Tuning a minibinder against a phage connector protein

The target surface in this study was a mostly helical patch, flanked by loops, that mixed acidic, basic and hydrophobic side chains. It belonged to a phage gp6-like head-tail connector protein from Bacteroides, and the binder was a 91-residue helical miniprotein. All structures and binding effects were predicted by computer, and none was measured.

Target sequence: MITLNKLAPKILKIIERRFHLNDNTSKKAFSLKISAAWRKFDELSELPCDDIKDHPEYKKRAADIIIVTVAFLKHYGCKDIEAEIKRAIDLLSDESERCD

Starting binder sequence: GKGPLTPAEKAYVARMRKEIPRIAARLNEAYAKRRAGELTPEERYELKSQYNAIRDLVDDHIIVLDMKQPDVDRLSSLVLALIRAFNAVFG

Here is the predicted structure of the unmutated complex.
Amino acid sequence: MITLNKLAPKILKIIERRFHLNDNTSKKAFSLKISAAWRKFDELSELPCDDIKDHPEYKKRAADIIIVTVAFLKHYGCKDIEAEIKRAIDLLSDESERCD
Amino acid sequence: GKGPLTPAEKAYVARMRKEIPRIAARLNEAYAKRRAGELTPEERYELKSQYNAIRDLVDDHIIVLDMKQPDVDRLSSLVLALIRAFNAVFG
């Protein structure tokens, strides 16, 4: 089974190579790459499209945001990315649901 | 390291000093069209793409010139004006 924790070391190496990042890269410089990926995704929101669910660019650019964010987390020492996501999901579920 | 800008870095700064106000002016013109309900989805896509391209150049310049802060600061007011123009059109 492929998981984000298993992919993260490879993702980090790929992103570091693509954007010429290293151990000395500032958090600001790294976070700007996340912003850039989000901006590329957000361009698509301007187009009139009832078929967004099947649009390959939406999936590709959304995946790019995830990949760069995973690289950021791994670079700065997050050992269990999936645990952090689960914690965030659990928090959202508690806020939005009735206990019953 | 620290030091004077290379010729390539000088060319990037000169380009950004020209292109940032140009894109900001396009966004300011688009704001009037937006208020009139005349800004098309295709125009919005194109403007967003042009903004993002110049933002990528600015971001790359900051990353490369991280240790040459005074030259980055010379662009800061132009970048802020660009960001304000973008937010006026796109929220």

Each variant was built on and compared with the best design so far, called the template.

The first variant changed binder Arg55 to Met, and the prediction was weaker binding. The replacement removed a positive charge from the second helix, but neither design could be placed reliably on the target, so no contacts explained the loss.

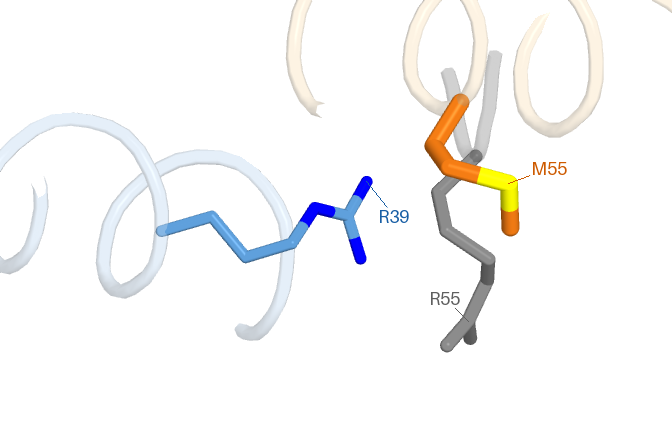
Binder Arg55 to Met beside target Arg39, with the old side chain in gray, the new one in orange and target residues in blue. Each close-up shows one of several predicted models, with close polar atoms joined by dashes; the text follows the consensus of the predictions, so the two can differ.

According to the structural model, Leu39 to Ile together with Pro41 to Lys decreased binding. These binder positions lay in a loop and at the start of the second helix. The binding arrangement remained uncertain, and the two effects could not be separated.

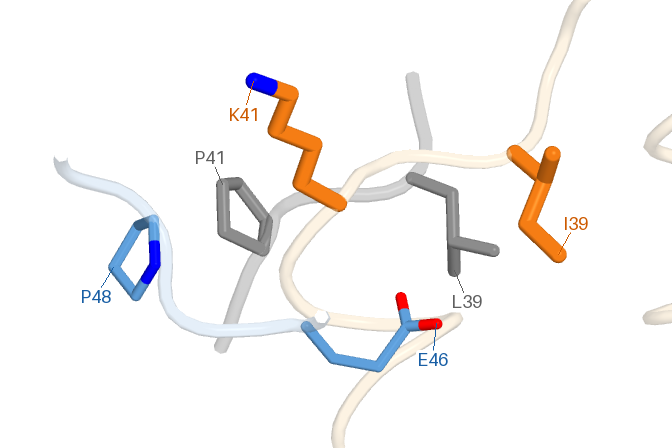
Binder Leu39 to Ile and Pro41 to Lys, with target Glu46 and Pro48.

With Asp59 to Ile and Ile63 to Met set against the template, the predicted advantage went to the template. The pair made the binder's second helix less acidic and more hydrophobic, but produced no dependable complex to interpret.

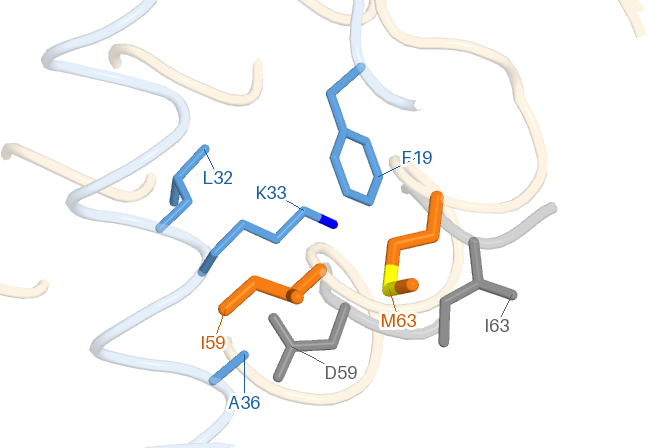
Binder Asp59 to Ile and Ile63 to Met near target Phe19, Leu32, Lys33 and Ala36, with the old binder laid onto the new pose.

When it came to Pro41 to Lys alone, modelled binding got worse. Proline often suits the start of a helix, which may have mattered, though there were no trustworthy contacts to consult. The starting design remained the template.

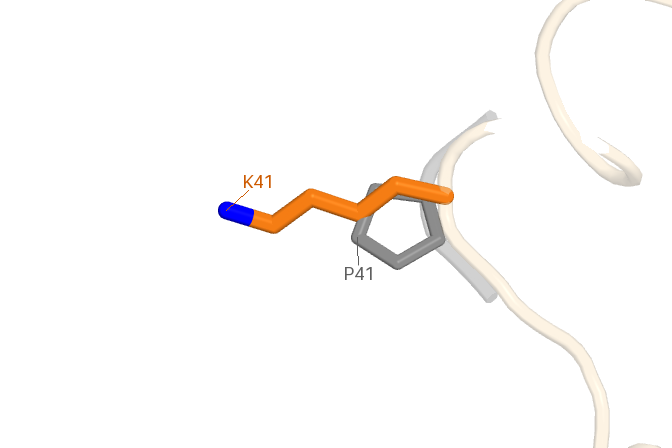
Binder Pro41 to Lys, with the old binder laid onto the new pose and no target residue close enough to draw.

Met67 to Glu, in the loop after the binder's second helix, was expected to strengthen binding. The binder now took up a defined position, with that helix against the target. Glu67 itself made no consistent contact in this model, so direct interactions did not explain the gain. This variant became the template.

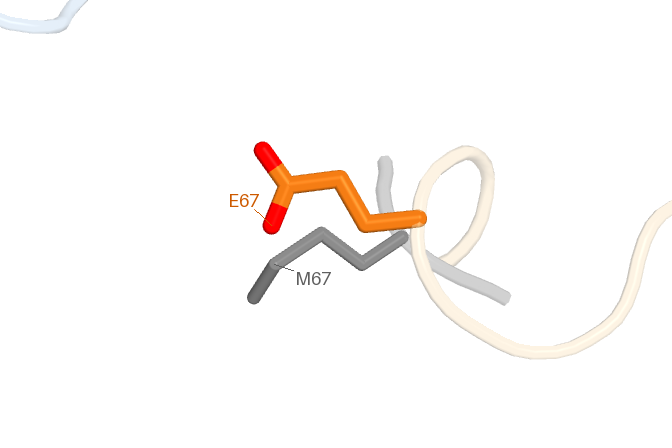
Binder Met67 to Glu, with no target residue close enough to draw.

The model indicated that Asp59 to Thr greatly decreased binding. In the template, binder Asp59 rested against target Leu32 and formed a salt bridge, a pairing of opposite charges, with target Arg39. Neutral threonine could not supply that pairing, a plausible reason why the variant no longer docked convincingly.

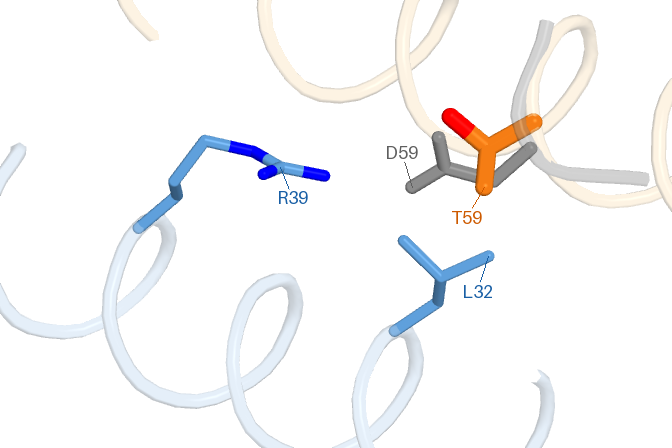
Binder Asp59 to Thr, with target Leu32 and Arg39.

Tyr45 to Phe plus Arg55 to Met, compared with the template, left the template far ahead in predicted binding. Binder Tyr45 had lain against target Glu43 and Leu47, while binder Arg55 sat near the likewise positive target Arg39. Removing a repulsion might sound helpful, yet the variant lost its defined placement. This pair alone could not show which replacement was responsible.

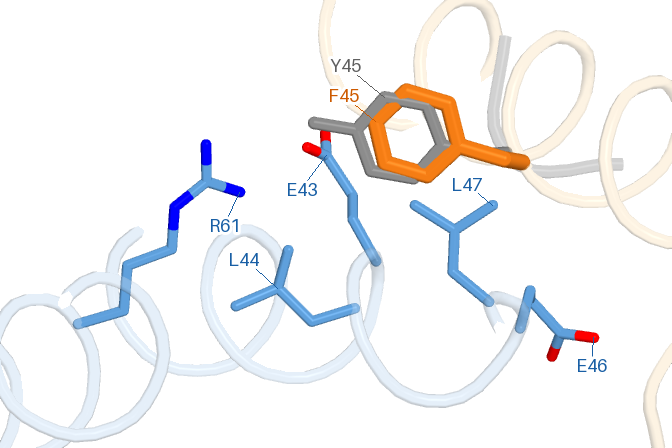
Binder Tyr45 to Phe, with target Glu43, Leu44, Glu46, Leu47 and Arg61.

As for Tyr45 to Thr, computed binding got worse, and the binder's position became uncertain. A short, branched threonine probably could not cover target Glu43 and Leu47 as the broad aromatic ring had.

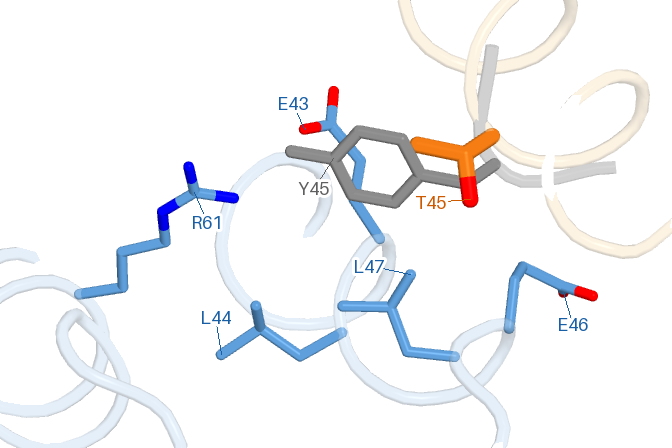
Binder Tyr45 to Thr near target Glu43, Leu44 and Leu47, with the variant laid onto the earlier design's pose.

Tyr45 to Phe combined with Ala53 to Lys was predicted to leave binding about unchanged, and the template was kept. Phenylalanine preserved the contacts with target Glu43 and Leu47 and also reached Leu44, while binder position 53 had no regular partner before or after. This suggested that a ring was enough at position 45, and that Arg55 to Met had been the likelier cause of the earlier pair's large loss.

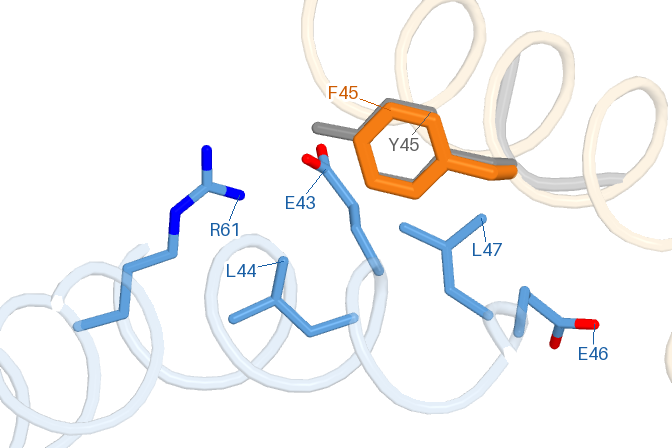
Binder Tyr45 to Phe among target Glu43, Leu44, Glu46, Leu47 and Arg61.

In the structural model, Asn52 to Tyr decreased binding. From the middle of the second helix, binder Asn52 had touched target Arg39 and hydrogen bonded to its backbone and to target Glu43. The much larger tyrosine presumably could not reproduce that close polar fit, and no reliable complex emerged.

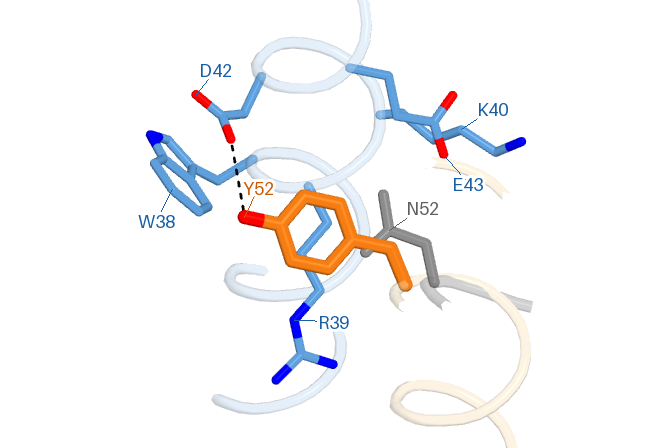
Binder Asn52 to Tyr, with target Trp38, Arg39, Lys40, Asp42 and Glu43.

Between Asp59 to Met and the template, the computed advantage lay with the template. Methionine might have suited target Leu32, but it offered no charge for target Arg39, and the docking became uncertain. Every variant that removed binder Asp59 had fared worse, consistent with a need for its negative charge.

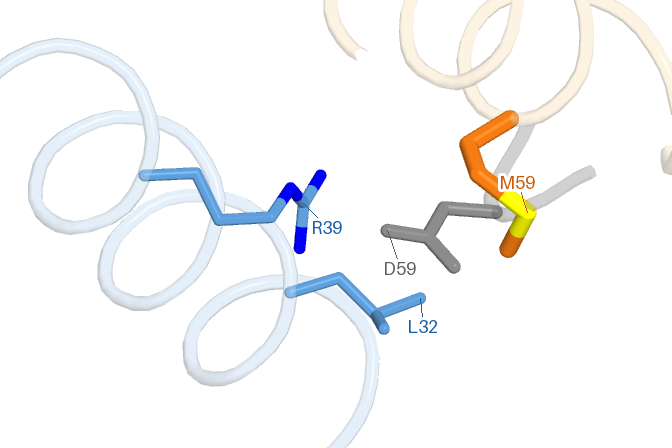
Binder Asp59 to Met, with target Leu32 and Arg39.

With Ile63 to Trp, predicted binding got much better. The binder's isoleucine had touched only target Ala29, whereas tryptophan spread across Leu21, Thr25, Lys28, Ala29 and Leu32, probably burying more nonpolar surface. Elsewhere, binder Arg35 gained a salt bridge to target Glu46, and binder Pro41 and Ile62 met target Pro48 and Leu32, respectively. Binder Phe90 lost its contact with target Glu46. The variant became the template.

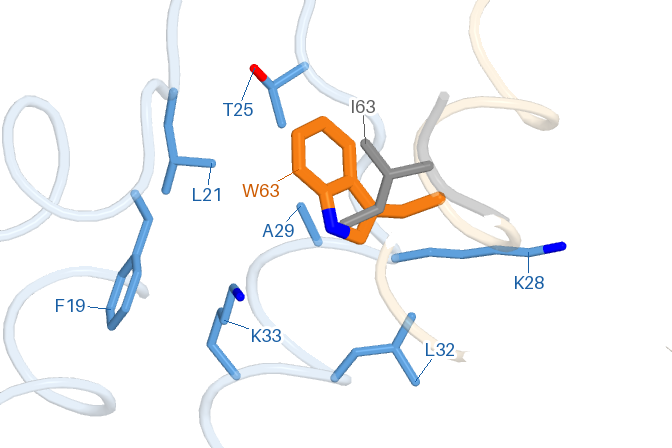
Binder Ile63 to Trp, with target residues including Leu21, Thr25, Lys28, Ala29 and Leu32.

The prediction for Trp63 to Ile together with Val79 to Ala was stronger binding, and both replacements were carried forward. The restored isoleucine reached only target Ala29 and Leu32, and position 79, in the binder's third helix, made no lasting target contact in either form. The contacts therefore did not explain the gain.

However, this variant differed from the template before tryptophan only by Val79 to Ala, so its advantage over that older design belonged to the alanine. Perhaps the smaller side chain changed how the binder's helices settled together. Tryptophan and alanine were never tried in combination.

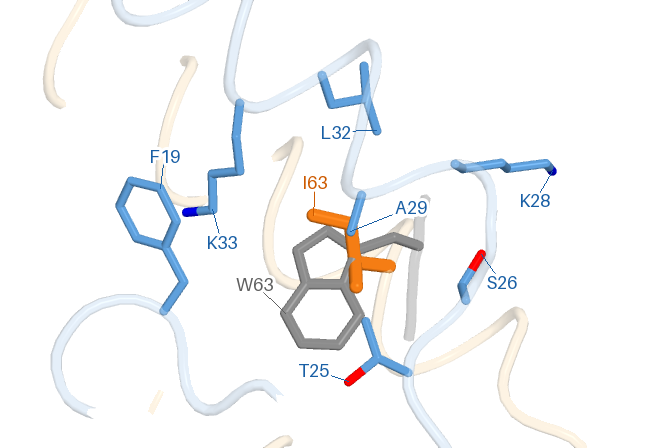
Binder Trp63 to Ile, with target residues including Thr25, Lys28, Ala29 and Leu32.

According to the model, Arg74 to Gln sharply decreased binding. Arg74, on the binder's third helix, had leaned against target His20 and hydrogen bonded to it, and the shorter glutamine kept no hold there. Binder Asp66 also lost its hydrogen bond and packing with target Ser26. At target Glu46, the salt bridge from binder Arg35 disappeared while binder Phe90 regained contact. Such scattered changes suggested that Arg74 helped orient the whole binder.

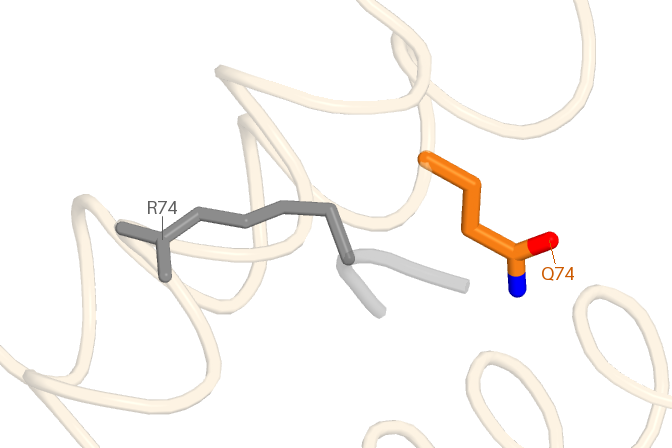
Binder Arg74 to Gln, with the old binder laid onto the new pose and no target residue near enough to show.

Arg35 to Lys versus the template was roughly a tie in predicted binding, so arginine stayed. Lysine kept the positive charge on the binder's first helix but lost the salt bridge to target Glu46. That bridge apparently mattered little, perhaps because binder Arg44 and Lys48 also paired with the same glutamate in the template.

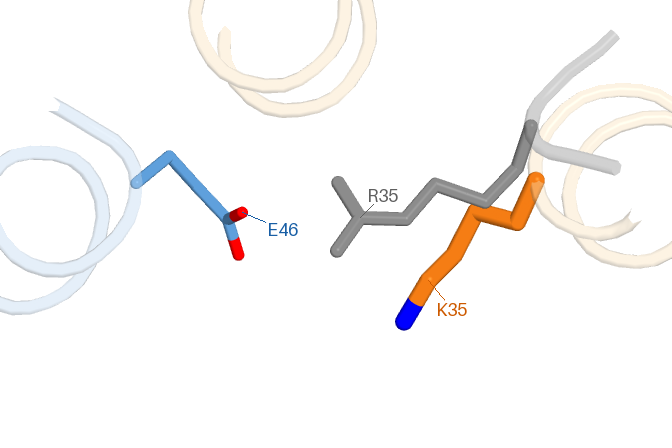
Binder Arg35 to Lys, with target Glu46.

When it came to Glu67 to Met, modelled binding got much worse. In this template, binder Glu67 touched target Asn24 and hydrogen bonded to it, whereas methionine found no stable partner. Binder Arg35 also lost its salt bridge to target Glu46, binder Ile62 its contact with target Leu32, and binder Asp66 its hydrogen bond to target Ser26. Glutamate seemed to steady the overall arrangement, although its earlier benefit without direct contact implied that the Asn24 bond was only part of the reason.

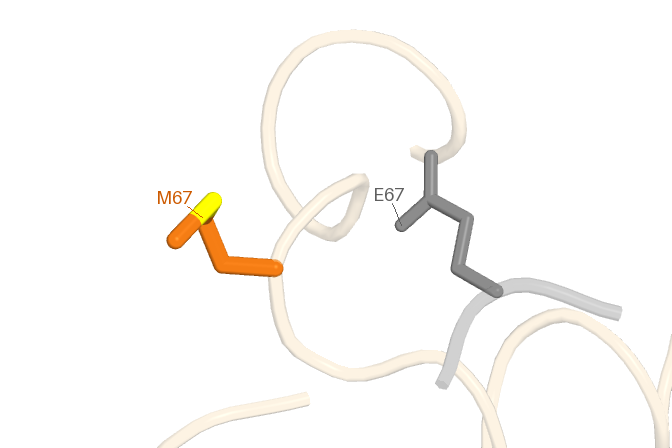
Binder Glu67 to Met, with the old binder laid onto the new pose and no target residue within drawing range.

The best design overall carried just Met67 to Glu and Val79 to Ala. It was predicted to bind far better than the start, with a confidently modelled interface.

Final binder sequence: GKGPLTPAEKAYVARMRKEIPRIAARLNEAYAKRRAGELTPEERYELKSQYNAIRDLVDDHIIVLDEKQPDVDRLSSLALALIRAFNAVFG

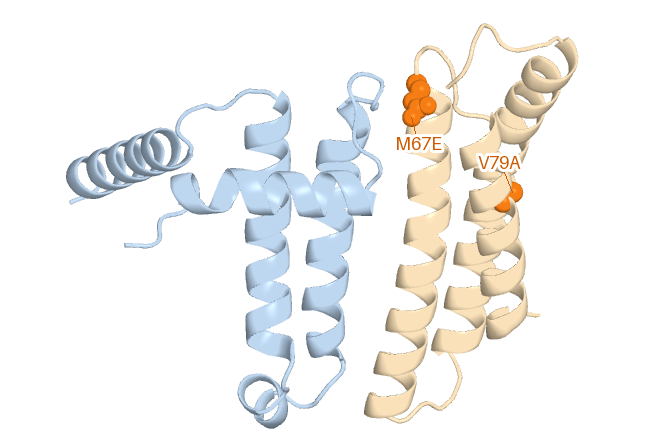
The whole final complex, with the target in pale blue, the binder in pale orange and the changed side chains, Glu67 and Ala79, as orange spheres.

For this target, the predictions favored a long binder helix whose charges complemented the surface beneath it. At one end, basic Arg44 and Lys48 faced target Glu46, with Lys48 also reaching target Asp42. Further along, acidic Asp56 and Asp59 paired with target Arg39, Asp60 with target Lys33, and Asp66 with target Lys28, though of these charged binder residues only Asp59 was varied. The helix also did best with an aromatic ring at 45 against target Leu44 and Leu47, a compact hydrogen-bonding asparagine at 52, and hydrophobic side chains at 62 and 63 near target Leu32.

Beyond that helix, the predictions favored glutamate at 67 by target Asn24, arginine at 74 by target His20, and a small alanine at 79 outside the contact surface, while 35 accepted arginine or lysine. They argued against neutralizing Asp59, shrinking the ring at 45, putting a bulky ring at 52, or giving up Glu67 or Arg74. Methionine at 55 was also disfavored, even though the arginine it replaced sat beside a like charge.